# Minibinder variants against the phosphatase YfkJ

The target was YfkJ, a low molecular weight protein-tyrosine-phosphatase from Akkermansia, and the binder was a helical miniprotein of 69 residues.

Target sequence: MNASEPYRVLFVCLGNICRSPAAEIIFKKMVKEQGLESLIESDSAGMIGYHRGCPPDARMLAALEKYGYADPGIKSRPVRKDDLEQFDLIVGMDRENLRALKQLDKNGQWEGKIVPMCFFTTRFLDEEVPDPYYGGQEGFEHVVELLEDGCFHLLKELEKRLNV

Starting binder sequence: RFDIAAEFFERGPEAYFARLLPPSLDPGSAEHERRLERRLRGFYRYAHDMLGDAARTGTNAEMAERVSV

The predicted pose of the binder on its target:
């Protein structure tokens, strides 16, 4: 019946318990606030499957809650090969994520879909979203602020491209 | 579907990142230049990582064609 499908964004980090689920949570709230849930969907995944089935890291969730974001029930999963086809945009958090995604895309067929999160940040000049896992609370809060900056501008770019 | 990466190459990354800078930054100011330079450095690093040797020798138009799908 519906001939058009939503634009699908996949956020990727290493373990899918800190940076990428935070990006999904933040982005989904922004999409909902704009009334765009039927046009833009998102998911998150990790380059490794060690945490498969686990919720986001409690410290990440605490930082998110401080900034007004609630977890909708995300469970960690590894990136799959068919994600490269099924998602319209794949956003890696750091260079290691991008390198691993490129290796999964053996023939470079999906090079145009794979971009860094920090292409969309303007307030922050960070080139990567740092892994907060081994740091303190300030690292988790920095990640939230970076992702707010990046997700907001990513959404604005999508709105423009989708003419909404 | 549209391809955001292709826009970076087709329009040139400088125009894209300049559009994202805060409008309060005066074009030509040292702070404007530093922010733009930082973004361009990151972009060309990305291009090298994703496209390899083609990114070192290719034109923006050639790279845009390659990443379009």
């Amino acid at each position: 019946m519906n001939a058009s499908e939503p634009y699908r964004v996949l956020f990727v980090c290493l373990g899918n318990i800190c940076r990428s689920p935070a990006a999904e949570i933040i982005f989904k709230k922004m999409v909902k606030e704009q009334g765009l849930e039927s046009l833009i969907e998102s998911d998150s995944a990790g380059m490794i499957g060690y945490h498969r089935g686990c919720p986001p890291d409690a410290r990440m969730l605490a930082a998110l809650e401080k900034y007004g974001y609630a977890d909708p029930g995300i469970k960690s999963r590894p990136v799959r090969k068919d994600d490269l086809e099924q998602f319209d945009l794949i956003v890696g958090m750091d260079r290691e994520n991008l390198r691993a995604l490129k290796q999964l895309d053996k023939n470079g067929q999906w090079e145009g879909k794979i971009v860094p999160m920090c292409f969309f940040t303007t307030r922050f000049l960070d080139e990567e979203v740092p892994d907060p896992y081994y740091g303190g609370q300030e690292g988790f809060e920095h990640v939230v602020e970076l992702l707010e900056d990046g997700c907001f501008h990513l959404l604005k770019e999508l709105e423009k491209r989708l003419n909404v | 579907r549209f391809d955001i990466a292709a826009e970076f190459f087709e329009r040139g990354p400088e125009a894209y990142f300049a559009r994202l800078l805060p409008p309060s930054l005066d074009p030509g100011s040292a702070e404007h230049e530093r922010r733009l330079e930082r973004r361009l450095r990151g972009f060309y690093r990305y291009a090298h990582d994703m496209l390899g040797d083609a990114a070192r020798t290719g034109t923006n138009a050639e790279m845009a064609e390659r990443v379009s799908v």

The site on the target centred on a strand bearing Ile114, Val115 and Pro116, followed by a helical stretch with Phe119 and Phe120 and a loop from Thr121 to Glu127. Around these lay a helix carrying Arg95 and Lys102, and the C-terminal helix with Glu157, Leu158 and Arg161. Every structure and binding effect described here was computed, and none was measured.

Each mutant was built on the current lead and compared with it, beginning with the starting design.

## Mutant 1: R35H, L40K and Y46W

Together, R35H, L40K and Y46W came out about level with the starting design in the prediction and were not kept. Binder Trp46 preserved the tyrosine's hydrogen bond to the target's Ile114 backbone and added contact with Val115. Binder His35 lay against target Phe124 and Leu125 but lacked the arginine's hydrogen bond to the Thr122 backbone, while binder position 40 made no lasting contact in either form. Gains and losses may have cancelled.

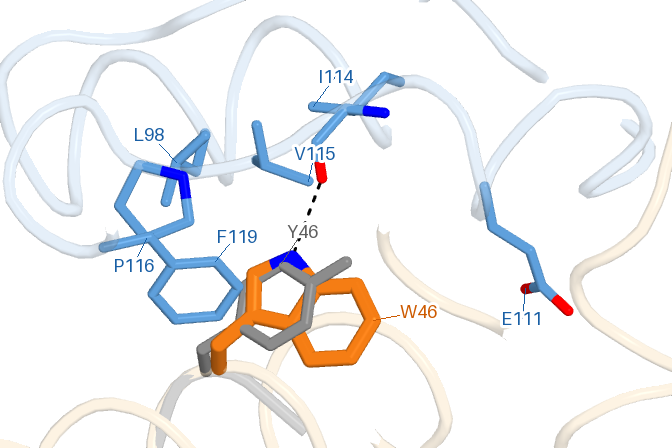
Y46W near target Ile114, Val115, Pro116 and Phe119, with the old side chain gray, the new one orange and target residues blue. In every panel, a dashed line is a polar contact in that particular model; the description keeps to bonds found in a majority of the models.

## Mutant 2: F2K, E7W and R66K

Predicted binding was essentially unchanged by F2K, E7W and R66K, so the current lead stood. Binder Phe2 had nestled among target Tyr7, Leu158, Arg161 and Leu162, whereas Lys2 found no stable partner. Binder Trp7 exchanged a salt bridge with target Arg161 for a backbone hydrogen bond and reached Leu158, perhaps replacing some of the lost hydrophobic contact. Binder Lys66 only grazed target Glu111, where arginine had formed a salt bridge.

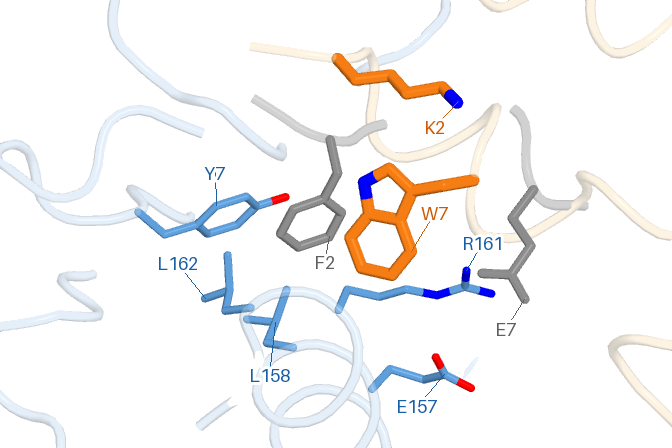
F2K and E7W beside target Tyr7, Glu157, Leu158, Arg161 and Leu162.

## Mutant 3: D49N

The single mutation D49N gave a far poorer predicted binder and was dropped. Asp49, on the binder's third helix, had formed a salt bridge with target Arg95, and the mutant could not be placed reliably on the target. Asparagine has nearly the shape of aspartate but is neutral, which suggested that the negative charge was what mattered.

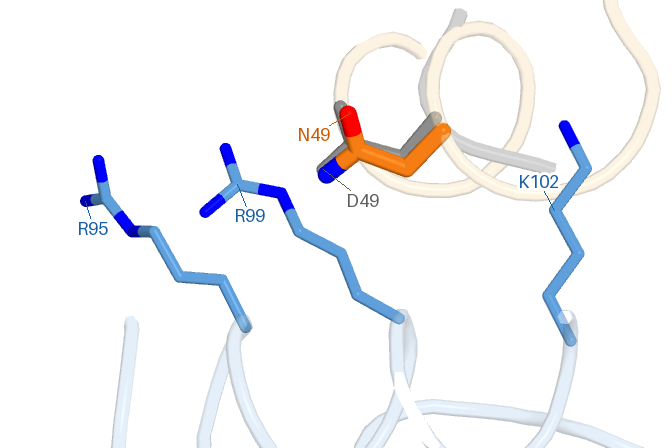
D49N with target Arg95, Arg99 and Lys102.

## Mutant 4: D3S

D3S came out ahead in the prediction and became the current lead. In the binder's N-terminal loop, Asp3 had rested against target Gly112, while the smaller serine only brushed Gly112 and Arg161. Elsewhere, binder Arg66 gained packing against target Glu111. The contacts did not clearly explain the gain, although removing a carboxylate with no charged partner may have lowered the cost of shedding water at the interface.

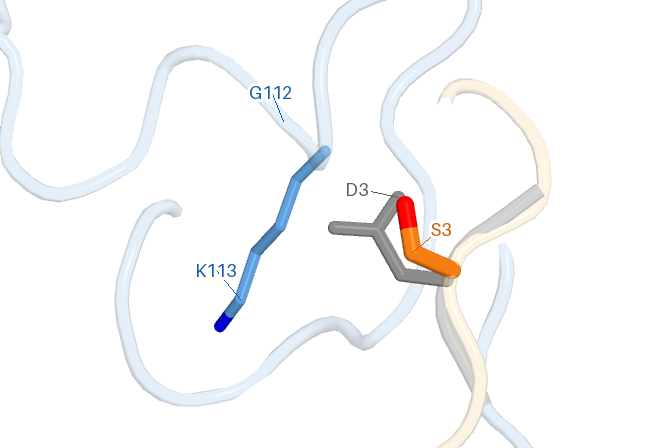
D3S next to target Gly112 and Lys113.

## Mutant 5: L21Y and M50V

The pair L21Y and M50V underperformed in silico and was set aside. Binder Leu21 had touched target Thr122, a contact that tyrosine did not maintain. Binder Val50 kept the backbone hydrogen bond to target Lys102 and the contact with Ile114, but its short, branched side chain leaned on Leu98 instead of Lys102. Either mutation could have been responsible, and a new salt bridge from binder Asp49 to target Arg99 did not make up the difference.

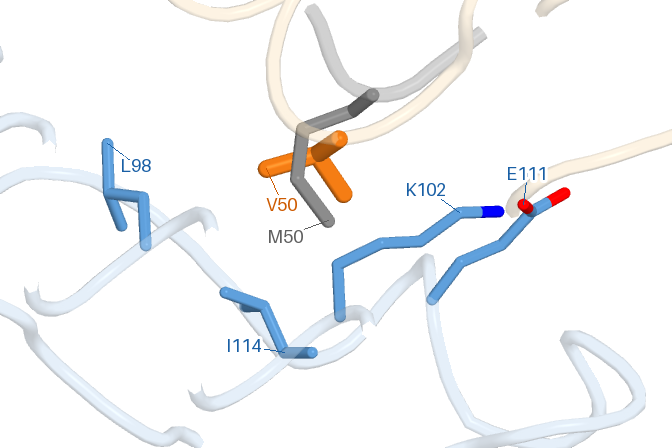
M50V among target Leu98, Lys102, Glu111 and Ile114.

## Mutant 6: S3Q, E7Y and F8N

Combining S3Q, E7Y and F8N was expected to reduce affinity sharply, and none was retained. No dependable binding arrangement emerged for this mutant. In the current lead, binder Glu7 paired with target Arg161 and binder Phe8 lay against target Phe119. Putting a polar asparagine beside that aromatic ring was a plausible cause, but its effect could not be separated from those of the other mutations.

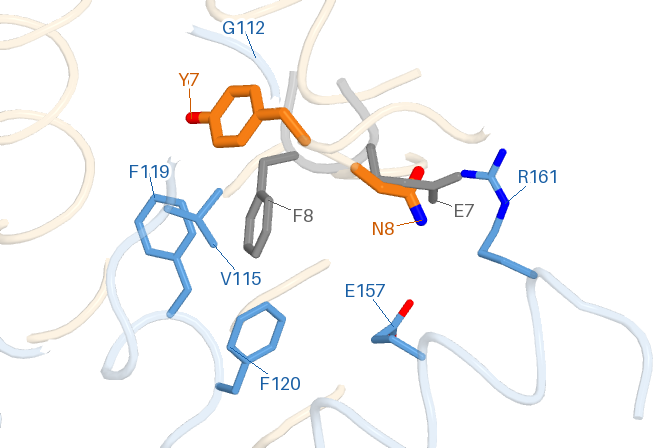
E7Y and F8N laid onto the earlier design's pose, with target Phe119, Phe120, Glu157 and Arg161.

## Mutant 7: R35D

With R35D, the design fell far behind in the prediction, leaving the current lead in place. Binder Arg35 had hydrogen-bonded to the target's Thr122 backbone and lain along Arg123, whereas aspartate touched only Leu125. The salt bridge from binder Arg38 to target Glu127 also disappeared. Mutant 1 had lost both of those polar contacts at no net cost, so the likelier problem was a negative charge near a target loop already carrying Asp126 and Glu127.

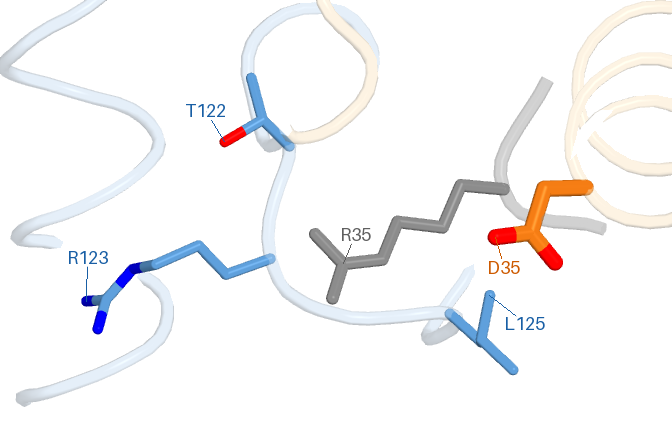
R35D alongside target Thr122, Arg123 and Leu125.

## Mutant 8: F8M and Y16N

F8M with Y16N made little difference in silico and was not carried forward. Binder Met8 took over the phenylalanine's contact with target Phe119, suggesting that a nonaromatic hydrophobic side chain could serve there. Binder Asn16 lost the tyrosine's hydrogen bond and packing with target Glu157, so that interaction appeared dispensable, at least in this combination.

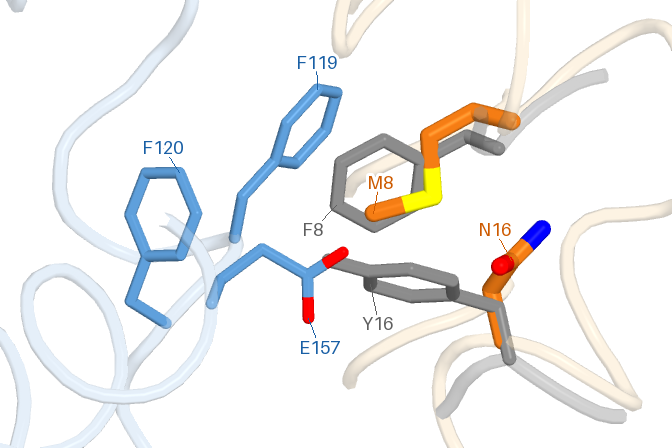
F8M and Y16N with target Phe119, Phe120 and Glu157.

## Mutant 9: R38K

The R38K mutant was a poorer predicted binder and was discarded. Binder Lys38 still formed a salt bridge with target Glu127 and touched Leu125, but lacked the arginine's hydrogen bond to the Leu125 backbone. Binder Arg41 also lost its own salt bridge to target Glu127. Since the charge was conserved, the cost may have come from rearranging the surrounding polar contacts.

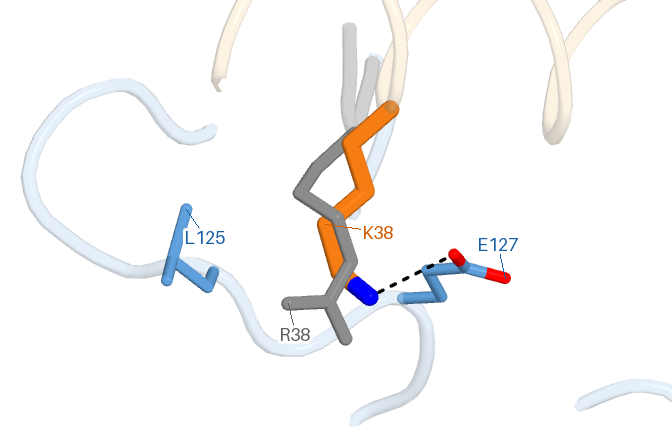
R38K facing target Leu125 and Glu127.

## Mutant 10: F8M and Y46V

Pairing F8M with Y46V underperformed badly in silico, and the current lead stayed. The mutant had no well-defined position on the target. Binder Tyr46 had covered target Leu98, Pro116 and Phe119 while hydrogen-bonding to the Ile114 backbone, and a valine side chain offers neither that reach nor a donor. Because F8M had been tolerated in mutant 8, Y46V was the more probable cause.

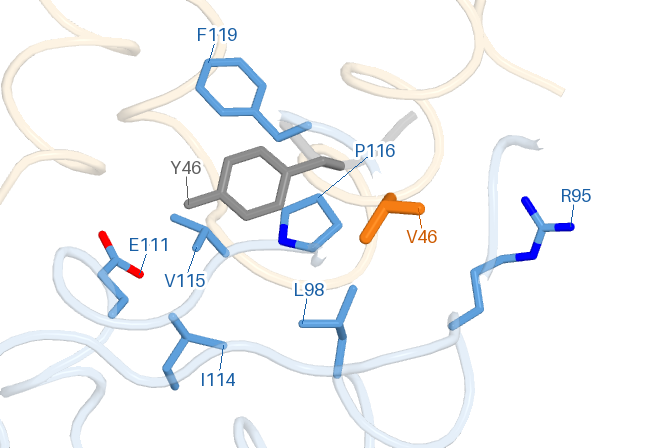
Y46V amid target Leu98, Ile114, Val115, Pro116 and Phe119.

## Mutant 11: F8I, R35H and Y46W

F8I, R35H and Y46W together came out far ahead in the prediction, and this mutant became the current lead. Binder Ile8 maintained contact with target Phe119. Binder His35 kept the hydrogen bond to the target's Thr122 backbone and extended its packing from Arg123 to Phe124 and Leu125. Binder Trp46 held the bond to the target's Ile114 backbone and covered Val115, Pro116 and Phe119, giving up Leu98.

R35H and Y46W had brought no net gain in mutant 1, where they accompanied L40K, lacked D3S and F8I, and His35 missed its hydrogen bond. The benefit therefore could not be assigned to any one mutation.

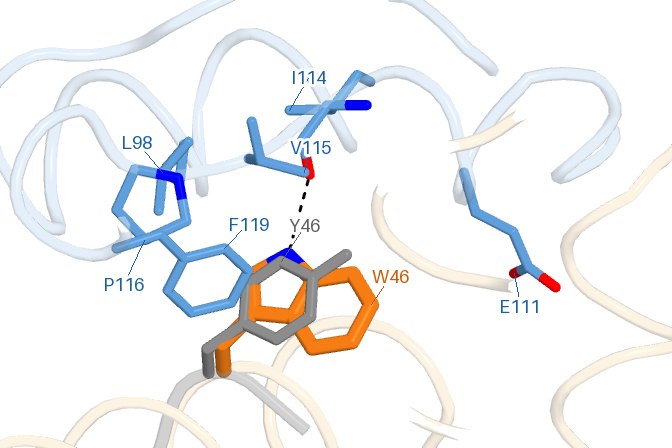
Y46W surrounded by target Leu98, Glu111, Ile114, Val115, Pro116 and Phe119.

## Mutant 12: R39K, W46I and V67I

A much poorer predicted binder resulted from R39K, W46I and V67I, and it was rejected. Binder Arg39 had hydrogen-bonded to the backbone of target Cys118, Thr121, Phe124 and Asp126. Lysine, lacking the broad guanidinium group, held only Cys118 and Thr121. Binder Ile46 lost the bond to target Ile114 and the contacts with Val115 and Phe119, while binder Ile67 no longer met target Gly112 as valine had. Any of these losses could have contributed.

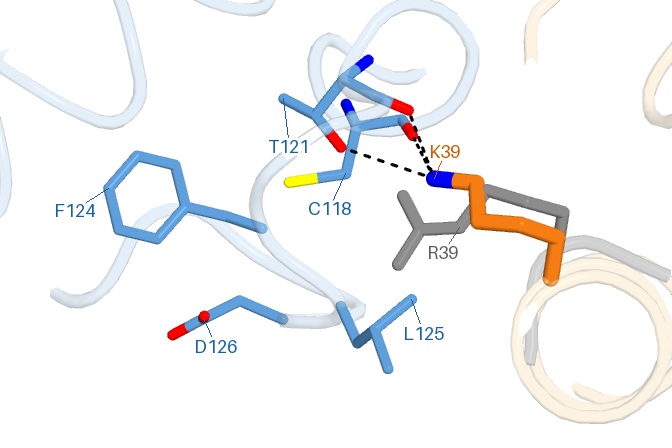
R39K with target Cys118, Thr121, Phe124, Leu125 and Asp126.

## Mutant 13: R34E and L51F

R34E and L51F left predicted affinity about where it was, and neither was adopted. Binder position 34 touched target Leu125 whether it held arginine or glutamate, and binder position 51 met target Glu111 as either leucine or phenylalanine. These contacts seemed to depend little on the exact side chain.

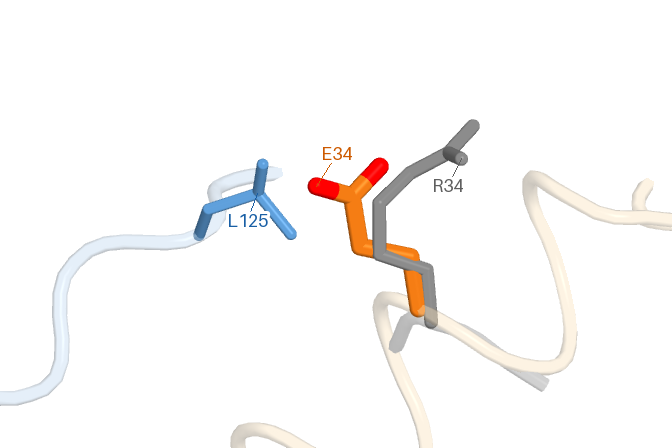
R34E beside target Leu125.

## Mutant 14: R39D

On its own, R39D was expected to reduce affinity greatly, so the arginine stayed. Its hydrogen bonds to the target backbone between Cys118 and Asp126 vanished and the binder shifted, with its Asp39 forming a salt bridge to target Lys102 instead. Backbone carbonyls need donors, which a carboxylate cannot supply, and that mismatch probably displaced the binder.

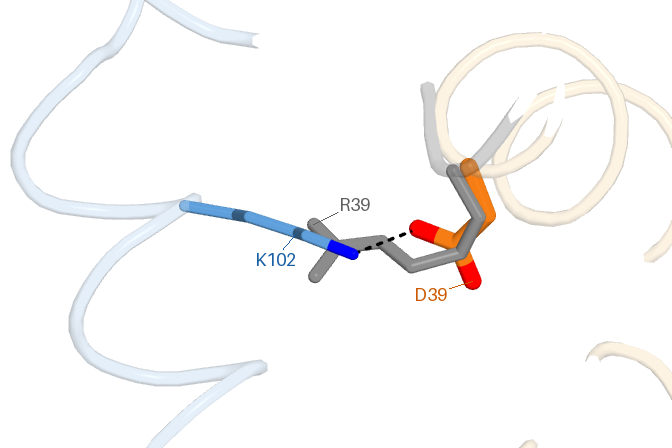
R39D and target Lys102, with the old binder laid onto the new pose.

## Mutant 15: E7D and R38A

The mutant carrying E7D and R38A outperformed the current lead in silico and replaced it. Binder Asp7 kept the salt bridge to target Arg161 but no longer sat close to Glu157, plausibly easing repulsion. Binder Ala38 still touched target Leu125, though without the arginine's hydrogen bond or its salt bridge to Glu127. Unlike in mutant 9, binder Arg41 was paired with target Glu127. Whether alanine helped or was merely offset by E7D remained unresolved.

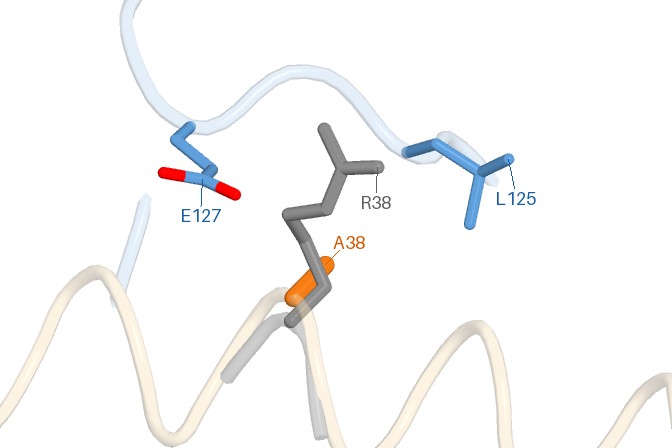
R38A near target Leu125 and Glu127.

## Mutant 16: W46I

W46I alone came out far behind in the prediction and was not kept. Binder Ile46 touched target Leu98 and Pro116 but gave up Val115, Phe119 and the hydrogen bond to the Ile114 backbone. This isolated one of the mutations in mutant 12 and suggested that hydrophobicity was insufficient here without a broad ring and its hydrogen-bond donor.

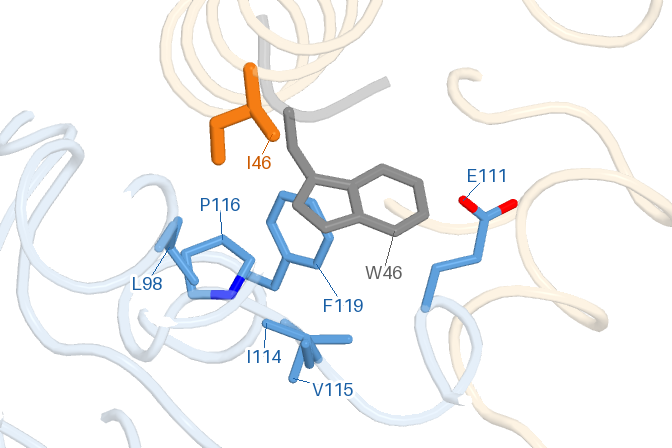
W46I among target Leu98, Ile114, Val115, Pro116 and Phe119.

## The design with D3S, E7D, F8I, R35H, R38A and Y46W

Mutant 15 was the best design overall, a far better predicted binder than the start, and its interface was modelled with confidence.

Final binder sequence: RFSIAADIFERGPEAYFARLLPPSLDPGSAEHERHLEARLRGFYRWAHDMLGDAARTGTNAEMAERVSV

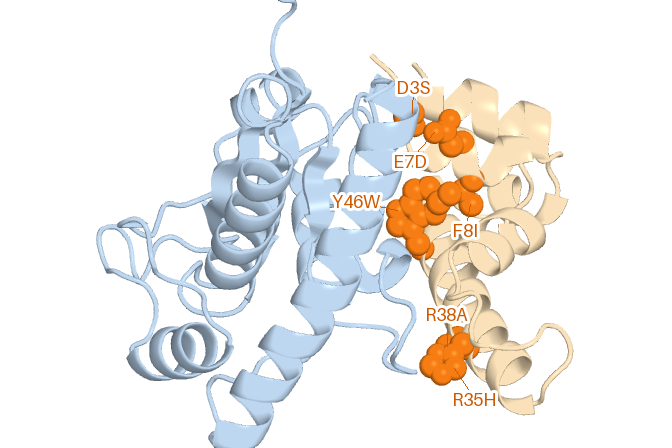
The whole final complex, with the target pale blue, the binder pale orange and side chains that differ from the start as orange spheres.

## What this target wanted from a binder

The predictions favored an interface carried by the binder's third helix. Position 46 called for a large aromatic donor, tryptophan or tyrosine, to cover target Pro116 and Phe119 and bond to the Ile114 backbone. Binder position 39 favored arginine, reaching the target backbone between Cys118 and Asp126, and position 49 favored a negative charge opposite target Arg95. Histidine or arginine suited binder position 35, alongside the target loop.

Around that core, the preferred binder had a hydrophobic residue at position 8 against target Phe119, a small neutral serine at position 3 and a short acid at position 7 facing target Arg161. It also retained its own Leu21 and Met50, which were only tested together.

The predictions argued against aspartate at binder positions 35 and 39, branched aliphatic residues at 46, a neutral amide at 49 and lysine at 38. The last two showed that even a conservative mutation could be costly on this surface.